# Mutating a nanobody against a Streptomyces protein

The target is a helicase associated domain-containing protein from Streptomyces, possibly a single domain of it.

Target sequence: MPVGASRWEINLAAARQFKAREGHLRVPRAHTETVTDTDGREHHIRLGVFRSNTRTHHKKQKLSPEQIREATETGLLA

Starting nanobody, numbered sequentially rather than by an antibody scheme: QVQLVESGGGLVQAGGSLRLSCAASGRTDSIDSMGWYRQAPGKQRELVAAIIMRRFVMYGDFVKGRFTISRGNAKNTVYLQMNSLSVEDTAVYYCAAAYAPVDLSGLYNGDAFDYWGQGTQVTVSS

A model of the two together, with the target as the first chain:
């Protein structure tokens, strides 16, 4: 596994973690979600902002086909 | 198709440590997530630890820093280091794997995982 996962991958992991814990993606705007790598590194992700920005980028057709598929599967665009 | 084989279970005194191993064989290149679950008699299966999206870790709430999941150099092996064991940790421990990072809403009960080992018994005596 590369050490430098992309920002998109890290943010997506945060969304999946929140959904796994909470059962939904109704993330408060100010919510920060912490994800941990296998090497112990913590990433503090502003998940509420990420969800909002992802939905906006989708409306503006700025997501790649792969990003659309991943966001749809995760529930970010629901 | 993936086959999962657990090892390292056994009898250990309370306060002791045990290290579980899980080796995956078959089509292992596409494995996205691997993890450990446990089930005691009369209880629901519960998450112990998982590596998600090949690099992010999640633990069950009861772990409280006592257990550590790690990956072996070959990428198709995961370990569970279990420290400060108590009688409440007595259970069958199962290795699980999934190919794609789909809906993880079933992570804590194991519904998110497609492939399972046969389990290894861990018994903690007081």
């Amino acid at each position: 596994m590369p050490v430098g996962a992309s920002r998109w991958e890290i943010n997506l992991a945060a969304a999946r973690q929140f959904k796994a814990r909470e059962g939904h993606l109704r993330v408060p705007r100010a919510h920060t979600e912490t994800v941990t790598d296998t090497d112990g590194r913590e990433h503090h992700i502003r998940l509420g902002v990420f969800r909002s920005n992802t939905r906006t980028h989708h409306k503006k057709q700025k997501l790649s086909p792969e990003q659309i598929r991943e966001a749809t599967e995760t529930g970010l665009l629901a | 198709q993936v086959q999962l084989v657990e090892s390292g279970g056994g009898l250990v005194q309370a306060g002791g440590s045990l290290r579980l191993s899980c080796a995956a064989s078959g089509r292992t290149d596409s494995i996205d997530s691997m993890g450990w679950y446990r089930q005691a008699p009369g209880k629901q299966r519960e998450l112990v630890a998982a590596i998600i999206m090949r690099r992010f870790v999640m633990y069950g709430d009861f772990v409280k820093g006592r257990f550590t999941i790690s990956r072996g150099n070959a990428k198709n092996t995961v370990y569970l280091q279990m420290n400060s064991l108590s009688v409440e940790d007595t259970a069958v421990y199962y290795c699980a794997a999934a190919y794609a990072p789909v809906d993880l809403s079933g992570l804590y009960n194991g519904d998110a995982f497609d492939y399972w080992g046969q389990g290894t018994q861990v018994t903690v005596s007081s």

All structures and binding effects here are predicted by computation, not measured in a laboratory.

## 1. Isoleucine in place of Phe56

Problem: The starting binder, our first baseline, cannot be placed reliably on the target, so the contacts of its CDR2 residue Phe56 are unknown. Is predicted binding preserved with isoleucine there?

Solution: No, it is reduced, and Phe56 stays. The variant cannot be placed either, so no contacts explain the loss.

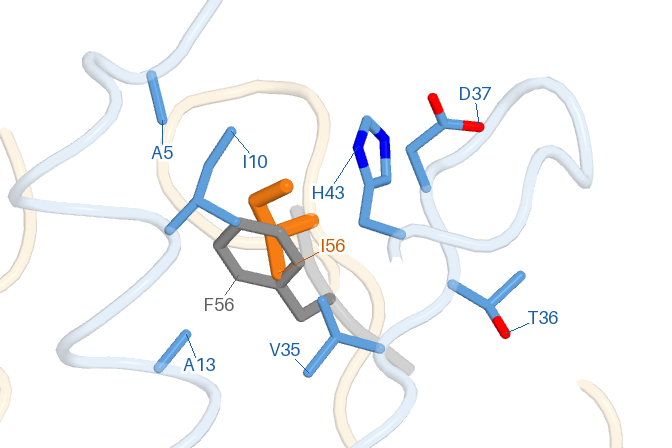
Isoleucine (orange) in place of binder Phe56 (gray), with target residues including Ile10, Ala13 and Asp37 (blue). Each close-up shows one of several predicted models, with close polar atoms joined by dashes; the discussion ignores those that don't recur across predictions.

## 2. Glutamine in place of Pro101

Problem: Binder Pro101, in CDR3, likewise has no known contacts. For predicted binding, is glutamine in its place an upgrade or a downgrade?

Solution: An upgrade, and this design becomes the baseline. The binder now takes a defined position, with the Gln101 backbone hydrogen bonding to target Arg16. Removing proline's ring may free the loop to approach this helical residue, though the new side chain could matter too.

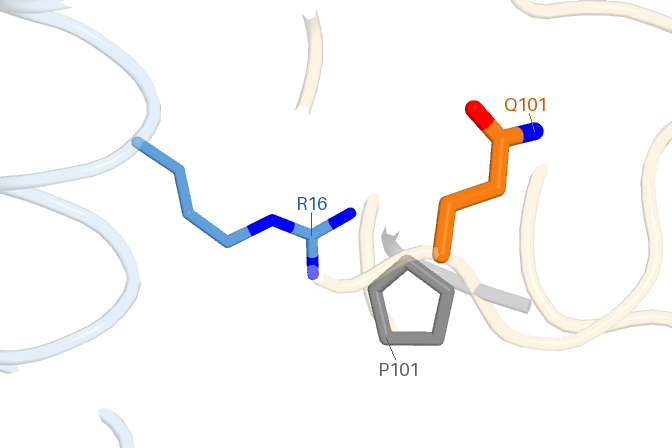
Glutamine in place of binder Pro101, with target Arg16.

## 3. Aspartate in place of Met53

Problem: Binder Met53, in CDR2, rests against Ala13 on a target helix. Please excuse the basic question, but what does aspartate in its place do to predicted affinity?

Solution: It reduces it, so Met53 stays. The binder loses its defined position, plausibly because a short, charged side chain is a poor cover for alanine's nonpolar methyl group.

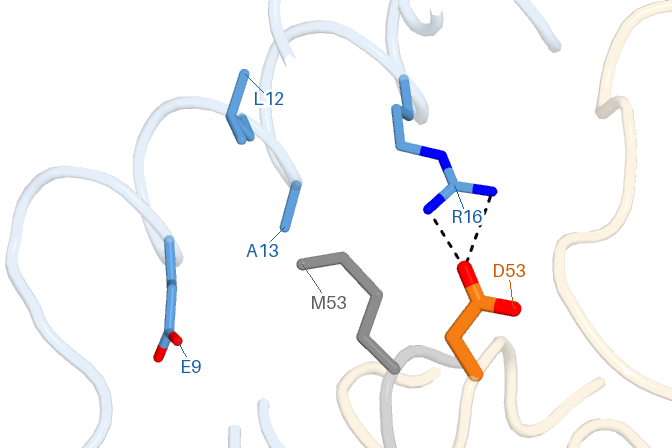
Aspartate in place of binder Met53, with target Glu9, Leu12, Ala13 and Arg16.

## 4. Threonine in place of Phe56

Problem: In the baseline, binder Phe56 lies against target Ile10, Ala13 and Asp37, spanning a helix and a strand. How would threonine in its place change modelled engagement?

Solution: It weakens engagement greatly and is dropped. No dependable arrangement emerges. Small, polar threonine probably cannot fill the space the ring occupies.

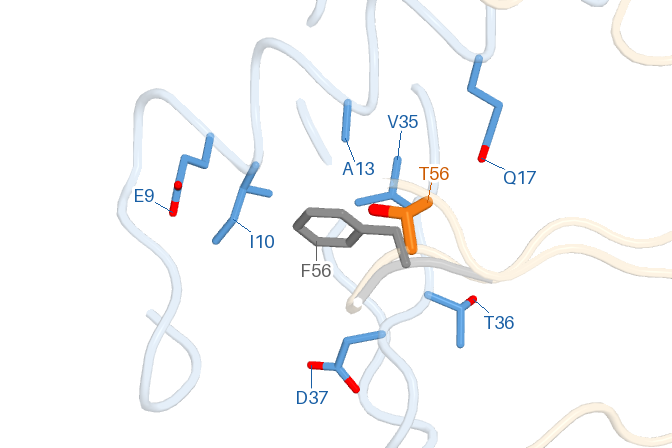
Threonine in place of binder Phe56, overlaid on the baseline, with target residues including Ile10, Ala13 and Asp37.

## 5. Glutamate in place of Gln101

Problem: Binder Gln101 hydrogen bonds to target Arg16 through its backbone. Is predicted binding preserved with glutamate in its place?

Solution: No, it is sharply reduced, and Gln101 stays. The complex becomes uncertain, even though glutamate has the same backbone and might seem a natural partner for arginine. The contacts do not explain this; a negative charge may simply suit this part of CDR3 poorly.

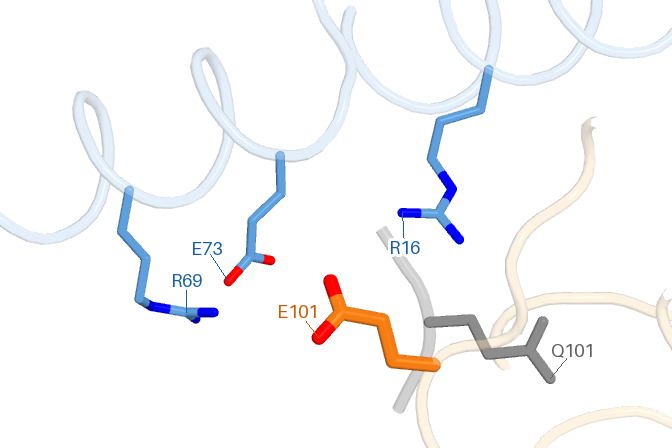
Glutamate in place of binder Gln101, with target Arg16, Arg69 and Glu73.

## 6. Phenylalanine in place of Arg55

Problem: Binder Arg55, in CDR2, touches target Ala5, forms a salt bridge with target Glu9 and shares a backbone hydrogen bond with target Thr38. For predicted binding, is phenylalanine there an upgrade or a downgrade?

Solution: A steep downgrade, so Arg55 stays. The variant has no reliable placement. Phenylalanine carries neither charge nor side-chain hydrogen bond donors, which this site probably calls for.

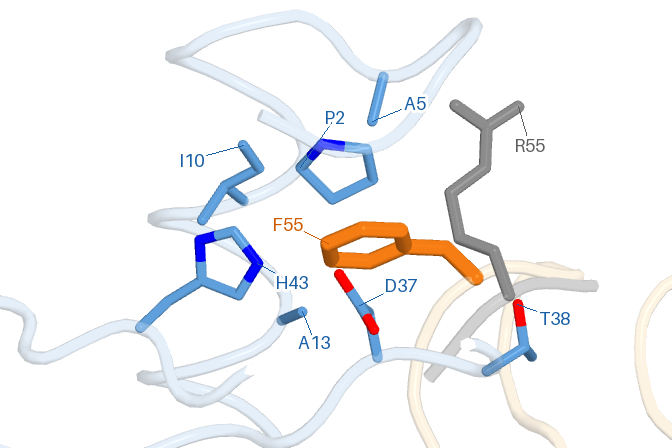
Phenylalanine in place of binder Arg55, with target residues including Ala5, Asp37 and Thr38.

## 7. Leucine in place of Phe56

Problem: Binder Phe56 covers target Ile10, Ala13 and Asp37. What does leucine in its place do to predicted affinity?

Solution: It reduces it greatly, and the baseline stands. The binder no longer settles on the target. Since leucine and isoleucine are both nonpolar, hydrophobicity alone seems insufficient, and the ring's reach and flat face probably matter.

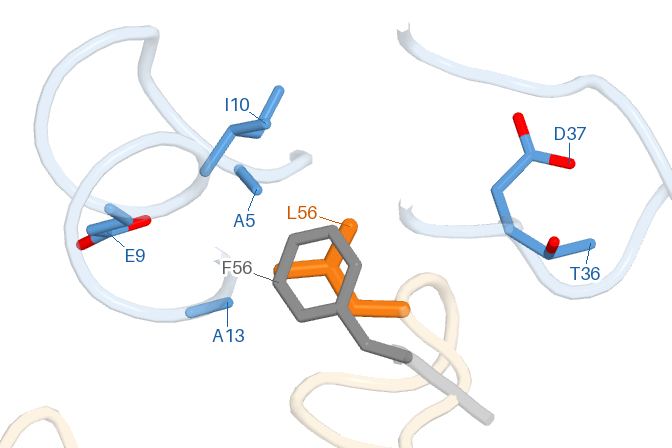
Leucine in place of binder Phe56, with target residues including Ile10, Ala13 and Asp37.

## 8. Tyrosine in place of Val57

Problem: Binder Val57, in CDR2, hydrogen bonds backbone to backbone with Thr36 on a target strand and nestles against target Thr36 and Thr38. How would tyrosine there change modelled engagement?

Solution: It weakens engagement severely, and Val57 stays. No trustworthy complex is predicted. Compact, branched valine suits strand geometry, whereas tyrosine's bulk may keep the backbones from pairing.

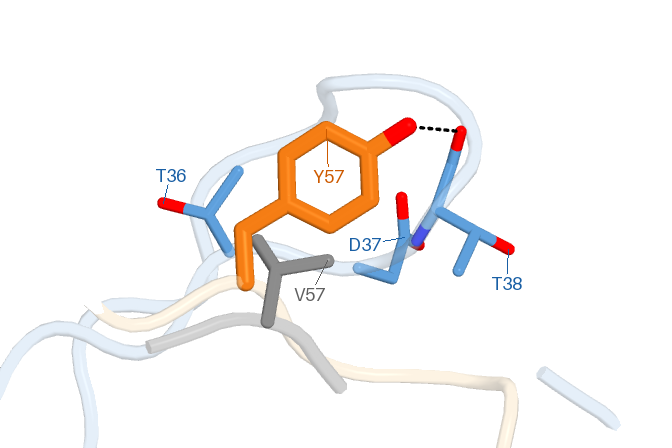
Tyrosine in place of binder Val57, with target Thr36, Asp37 and Thr38.

## 9. Valine in place of Asp103, phenylalanine in place of Leu104

Problem: In the binder's CDR3, Asp103 grazes target Lys19 and Leu104 leans on target Arg16. Is predicted binding preserved with valine in place of Asp103 and phenylalanine in place of Leu104?

Solution: No, it falls steeply, and the baseline is unchanged. The binder's position becomes unclear. Losing a negative charge near lysine or adding bulk beside arginine could be responsible, but this design cannot separate the two.

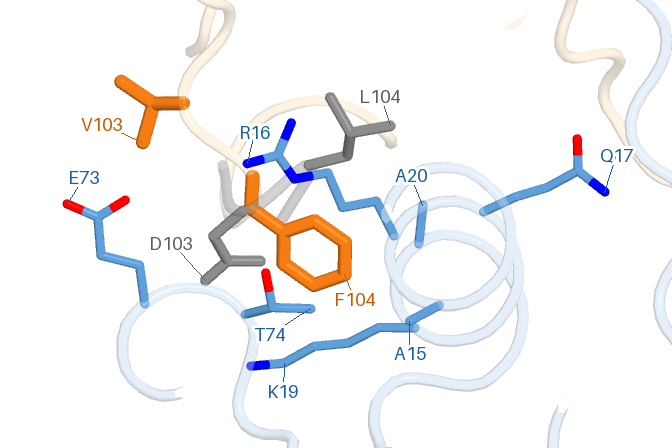
Valine and phenylalanine in place of binder Asp103 and Leu104, with target residues including Arg16 and Lys19.

## 10. Phenylalanine in place of Ile52

Problem: Binder Ile52, in CDR2, makes no lasting contact with the target. For predicted binding, is phenylalanine in its place an upgrade or a downgrade?

Solution: An upgrade, giving a new baseline. The ring reaches target Arg16, Gln17 and Ala20, probably covering helical surface that isoleucine cannot. The binder also shifts: its Asp32 forms a salt bridge with target Arg16, its Tyr37 hydrogen bonds to the backbone of target Ala20, and its Leu47 meets that alanine. Binder Ile51 and Val57 leave target Thr38, and binder Val102 leaves target Glu73.

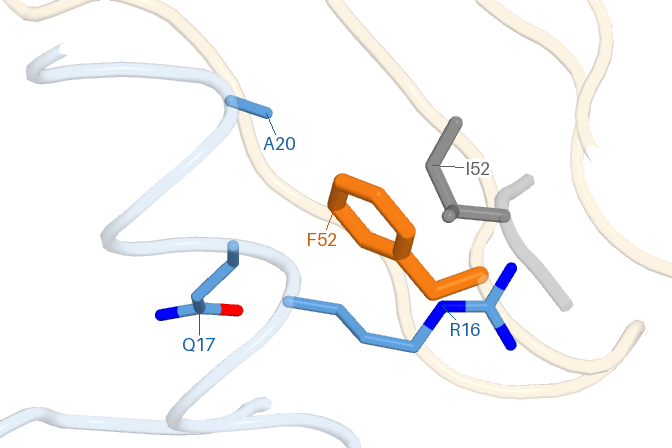
Phenylalanine in place of binder Ile52, with target Arg16, Gln17 and Ala20.

## 11. Arginine in place of Phe56

Problem: Binder Phe56 now touches target Val35 as well as Ile10, Ala13 and Asp37. What does arginine in its place do to predicted affinity?

Solution: It reduces it sharply, so Phe56 stays. The variant finds no clear position. Although target Asp37 offers an opposite charge, the patch is mostly nonpolar, and burying arginine there is probably costly.

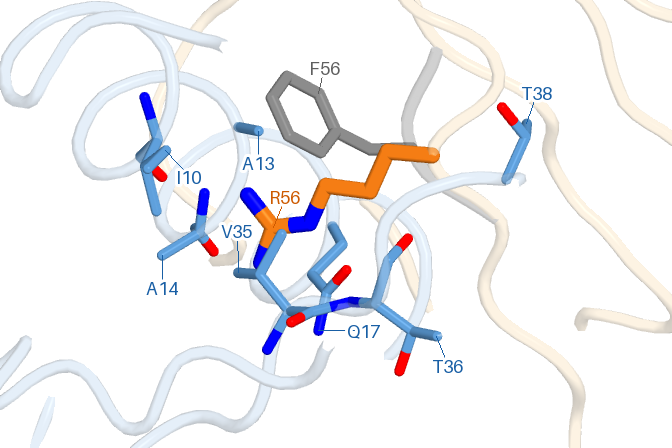
Arginine in place of binder Phe56, overlaid on the baseline, with target residues including Ile10, Ala13 and Val35.

## 12. Tryptophan in place of Phe56, phenylalanine in place of Leu107

Problem: Binder Phe56 occupies that same patch, while binder Leu107, in CDR3, lies against target Arg16 and Lys19, its backbone hydrogen bonding to the lysine. How would tryptophan in place of Phe56 and phenylalanine in place of Leu107 change modelled engagement?

Solution: They leave it about the same, and neither is kept. Trp56 retains the old ring's partners and adds target Thr36 and His43, while Phe107 only brushes target Thr72. Binder Val57 trades its packing against target Thr36 for Thr38, and binder Arg55 leaves target Ala5. Another aromatic seems acceptable at 56, though a gain from one mutation could mask a loss from the other.

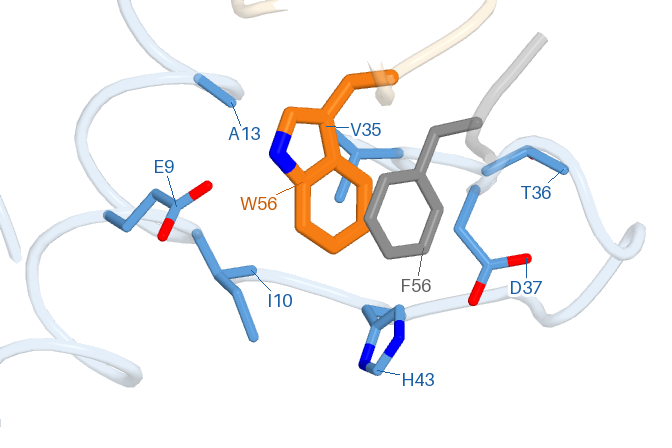
Tryptophan in place of binder Phe56, with target residues including Ile10, Val35, Thr36 and His43.

## 13. Proline in place of Ala100, phenylalanine in place of Leu104

Problem: In the binder's CDR3, Ala100 skims target Arg16, and Leu104 now has no consistent partner. Is predicted binding preserved with proline in place of Ala100 and phenylalanine in place of Leu104?

Solution: Preserved and improved, so both join the baseline. Pro100 still only skims target Arg16, but Phe104 reaches target Leu12 and binder Gln101 settles against the arginine. The nonpolar contact may help, or proline may stiffen the loop usefully; neither mutation can be credited alone.

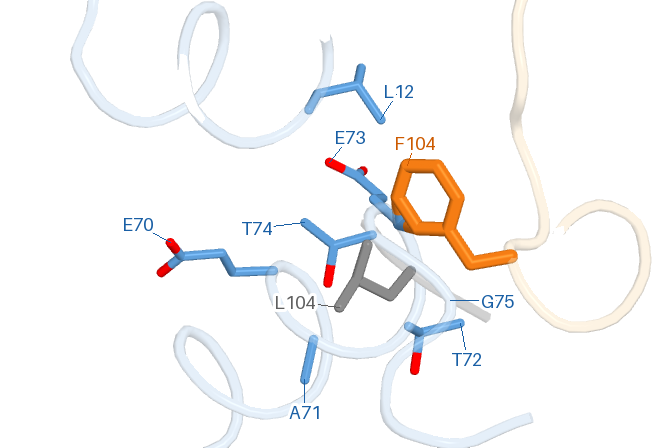
Phenylalanine in place of binder Leu104, with target residues including Leu12, Glu73 and Thr74.

## 14. Valine in place of Asp103

Problem: Binder Asp103 has no persistent target contact in this baseline. For predicted binding, is valine in its place an upgrade or a downgrade?

Solution: An upgrade, and it is carried forward. Val103 has no regular partner either, but the binder moves. Its Ile51 and Val57 regain target Thr38 and its Phe52 meets target Ala13, while its Asp32 and Ser33 lose polar bonds to target Arg16 and its Tyr37 loses one to target Ala20. The benefit is probably indirect, through CDR3's shape. Val103 and Phe104 fare badly together in design 9, which lacks Phe52 and Pro100, so their effect appears to depend on context.

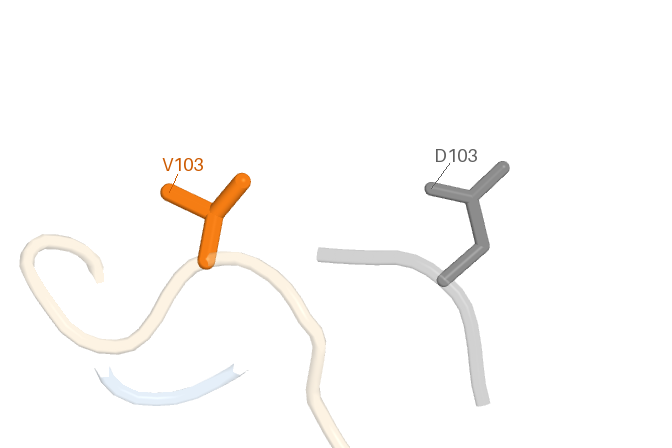
Valine in place of binder Asp103, the earlier binder overlaid on the variant, with no target residue near enough to show.

## 15. Tyrosine in place of Asp111

Problem: Binder Asp111 is another CDR3 aspartate without a stable target contact. What does tyrosine in its place do to predicted affinity?

Solution: It reduces it greatly, and Asp111 stays. Tyr111 just grazes target Ala20, and the contact changes of design 14 reverse: binder Asp32, Ser33 and Tyr37 recover their polar bonds, while binder Ile51, Phe52 and Val57 lose their added packing. This suggests that close CDR2 packing is worth more than those bonds.

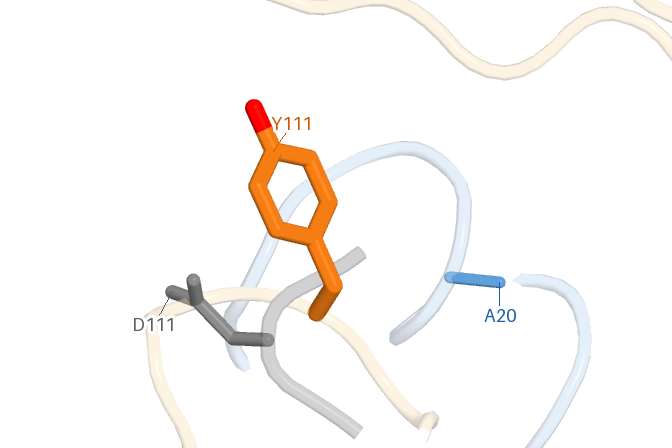
Tyrosine in place of binder Asp111, the baseline overlaid on the variant, with target Ala20.

## 16. Alanine in place of Pro100, leucine in place of Phe104

Problem: Binder Pro100 now lacks a regular partner, and binder Phe104 rests on target Arg16. How would restoring alanine at 100 and leucine at 104 change modelled engagement?

Solution: It leaves engagement essentially unchanged, so the baseline keeps Pro100 and Phe104. Ala100 makes no lasting contact, while Leu104 touches target Arg16, Lys19 and Thr74. With binder Val103 present, the pair from design 13 seems dispensable, perhaps because either nonpolar residue at 104 can now lie along the arginine.

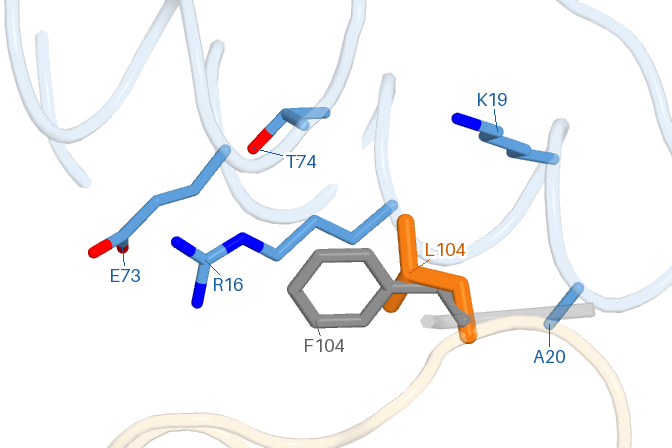
Leucine in place of binder Phe104, with target residues including Arg16, Lys19 and Thr74.

## 17. Serine in place of Asp29, isoleucine in place of Phe52

Problem: Binder Asp29, in CDR1, has no consistent target contact, while binder Phe52 sits against target Ala13. Is predicted binding preserved with serine in place of Asp29 and isoleucine in place of Phe52?

Solution: No, it is greatly reduced, and neither mutation is kept. The binder cannot be placed with confidence. Losing the ring is a plausible cause, given design 10, but a contribution from Ser29 cannot be excluded.

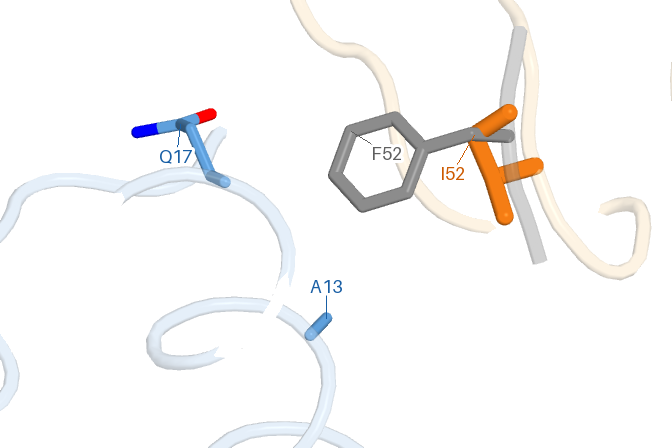
Isoleucine in place of binder Phe52, with target Ala13 and Gln17.

## 18. Aspartate in place of Tyr99

Problem: Binder Tyr99, in CDR3, makes no sustained contact with the target. For predicted binding, is aspartate in its place an upgrade or a downgrade?

Solution: Neither; it is a sideways move, and Tyr99 stays. Asp99 also lacks a target partner, which may be why such different chemistry is tolerated.

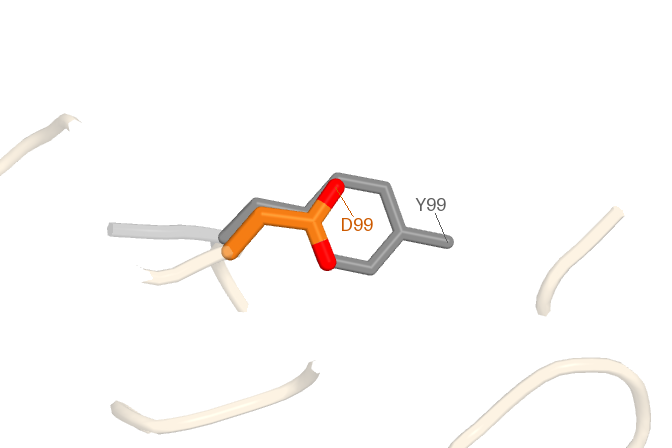
Aspartate in place of binder Tyr99, with no target residue near enough to show.

## What this target wants from a binder

The best overall is design 14, predicted to bind far better than the start and through a confidently modelled interface. It carries phenylalanine in place of Ile52, proline in place of Ala100, glutamine in place of Pro101, valine in place of Asp103 and phenylalanine in place of Leu104.

Final sequence: QVQLVESGGGLVQAGGSLRLSCAASGRTDSIDSMGWYRQAPGKQRELVAAIFMRRFVMYGDFVKGRFTISRGNAKNTVYLQMNSLSVEDTAVYYCAAAYPQVVFSGLYNGDAFDYWGQGTQVTVSS

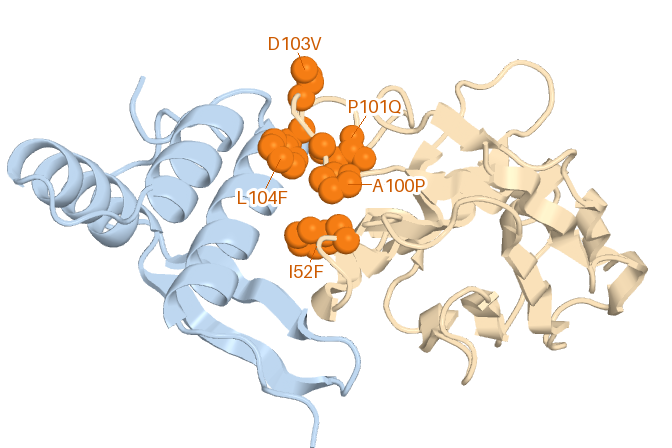
The final complex, with the target pale blue, the binder pale orange and the side chains that differ from the start as orange spheres.

The predictions favor an interface carried mainly by CDR2. They prefer an aromatic ring at binder position 56, against target Glu9, Ile10, Ala13 and Asp37, and another at 52, against target Ala13. Nonpolar binder Met53 covers target Leu12, Ala13 and Arg16, and binder Met58 meets target Gln17. Compact binder Val57 pairs with the target strand at Thr36 and joins binder Ile51 against target Thr38. At 55, long, polar arginine is preferred; in the final model it touches target Ala5 and hydrogen bonds to the backbones of target Val3 and Thr38, without its earlier salt bridge.

CDR3 adds packing, with Phe104 on target Arg16, Leu107 on target Ala20, and Tyr108 on target Ala20 and Arg21. Leucine serves about as well at 104 when accompanied by Ala100. The predictions also favor glutamine at 101, valine at 103 and aspartate at 111, which probably act by shaping the loop.

They disfavor aliphatic, small polar or positively charged residues at binder position 56, acidic ones at 53 or 101, and aromatic rings at 55, 57 or 111. They also caution against trading CDR2 packing for polar bonds elsewhere, or assuming that a residue without target contacts is free to change.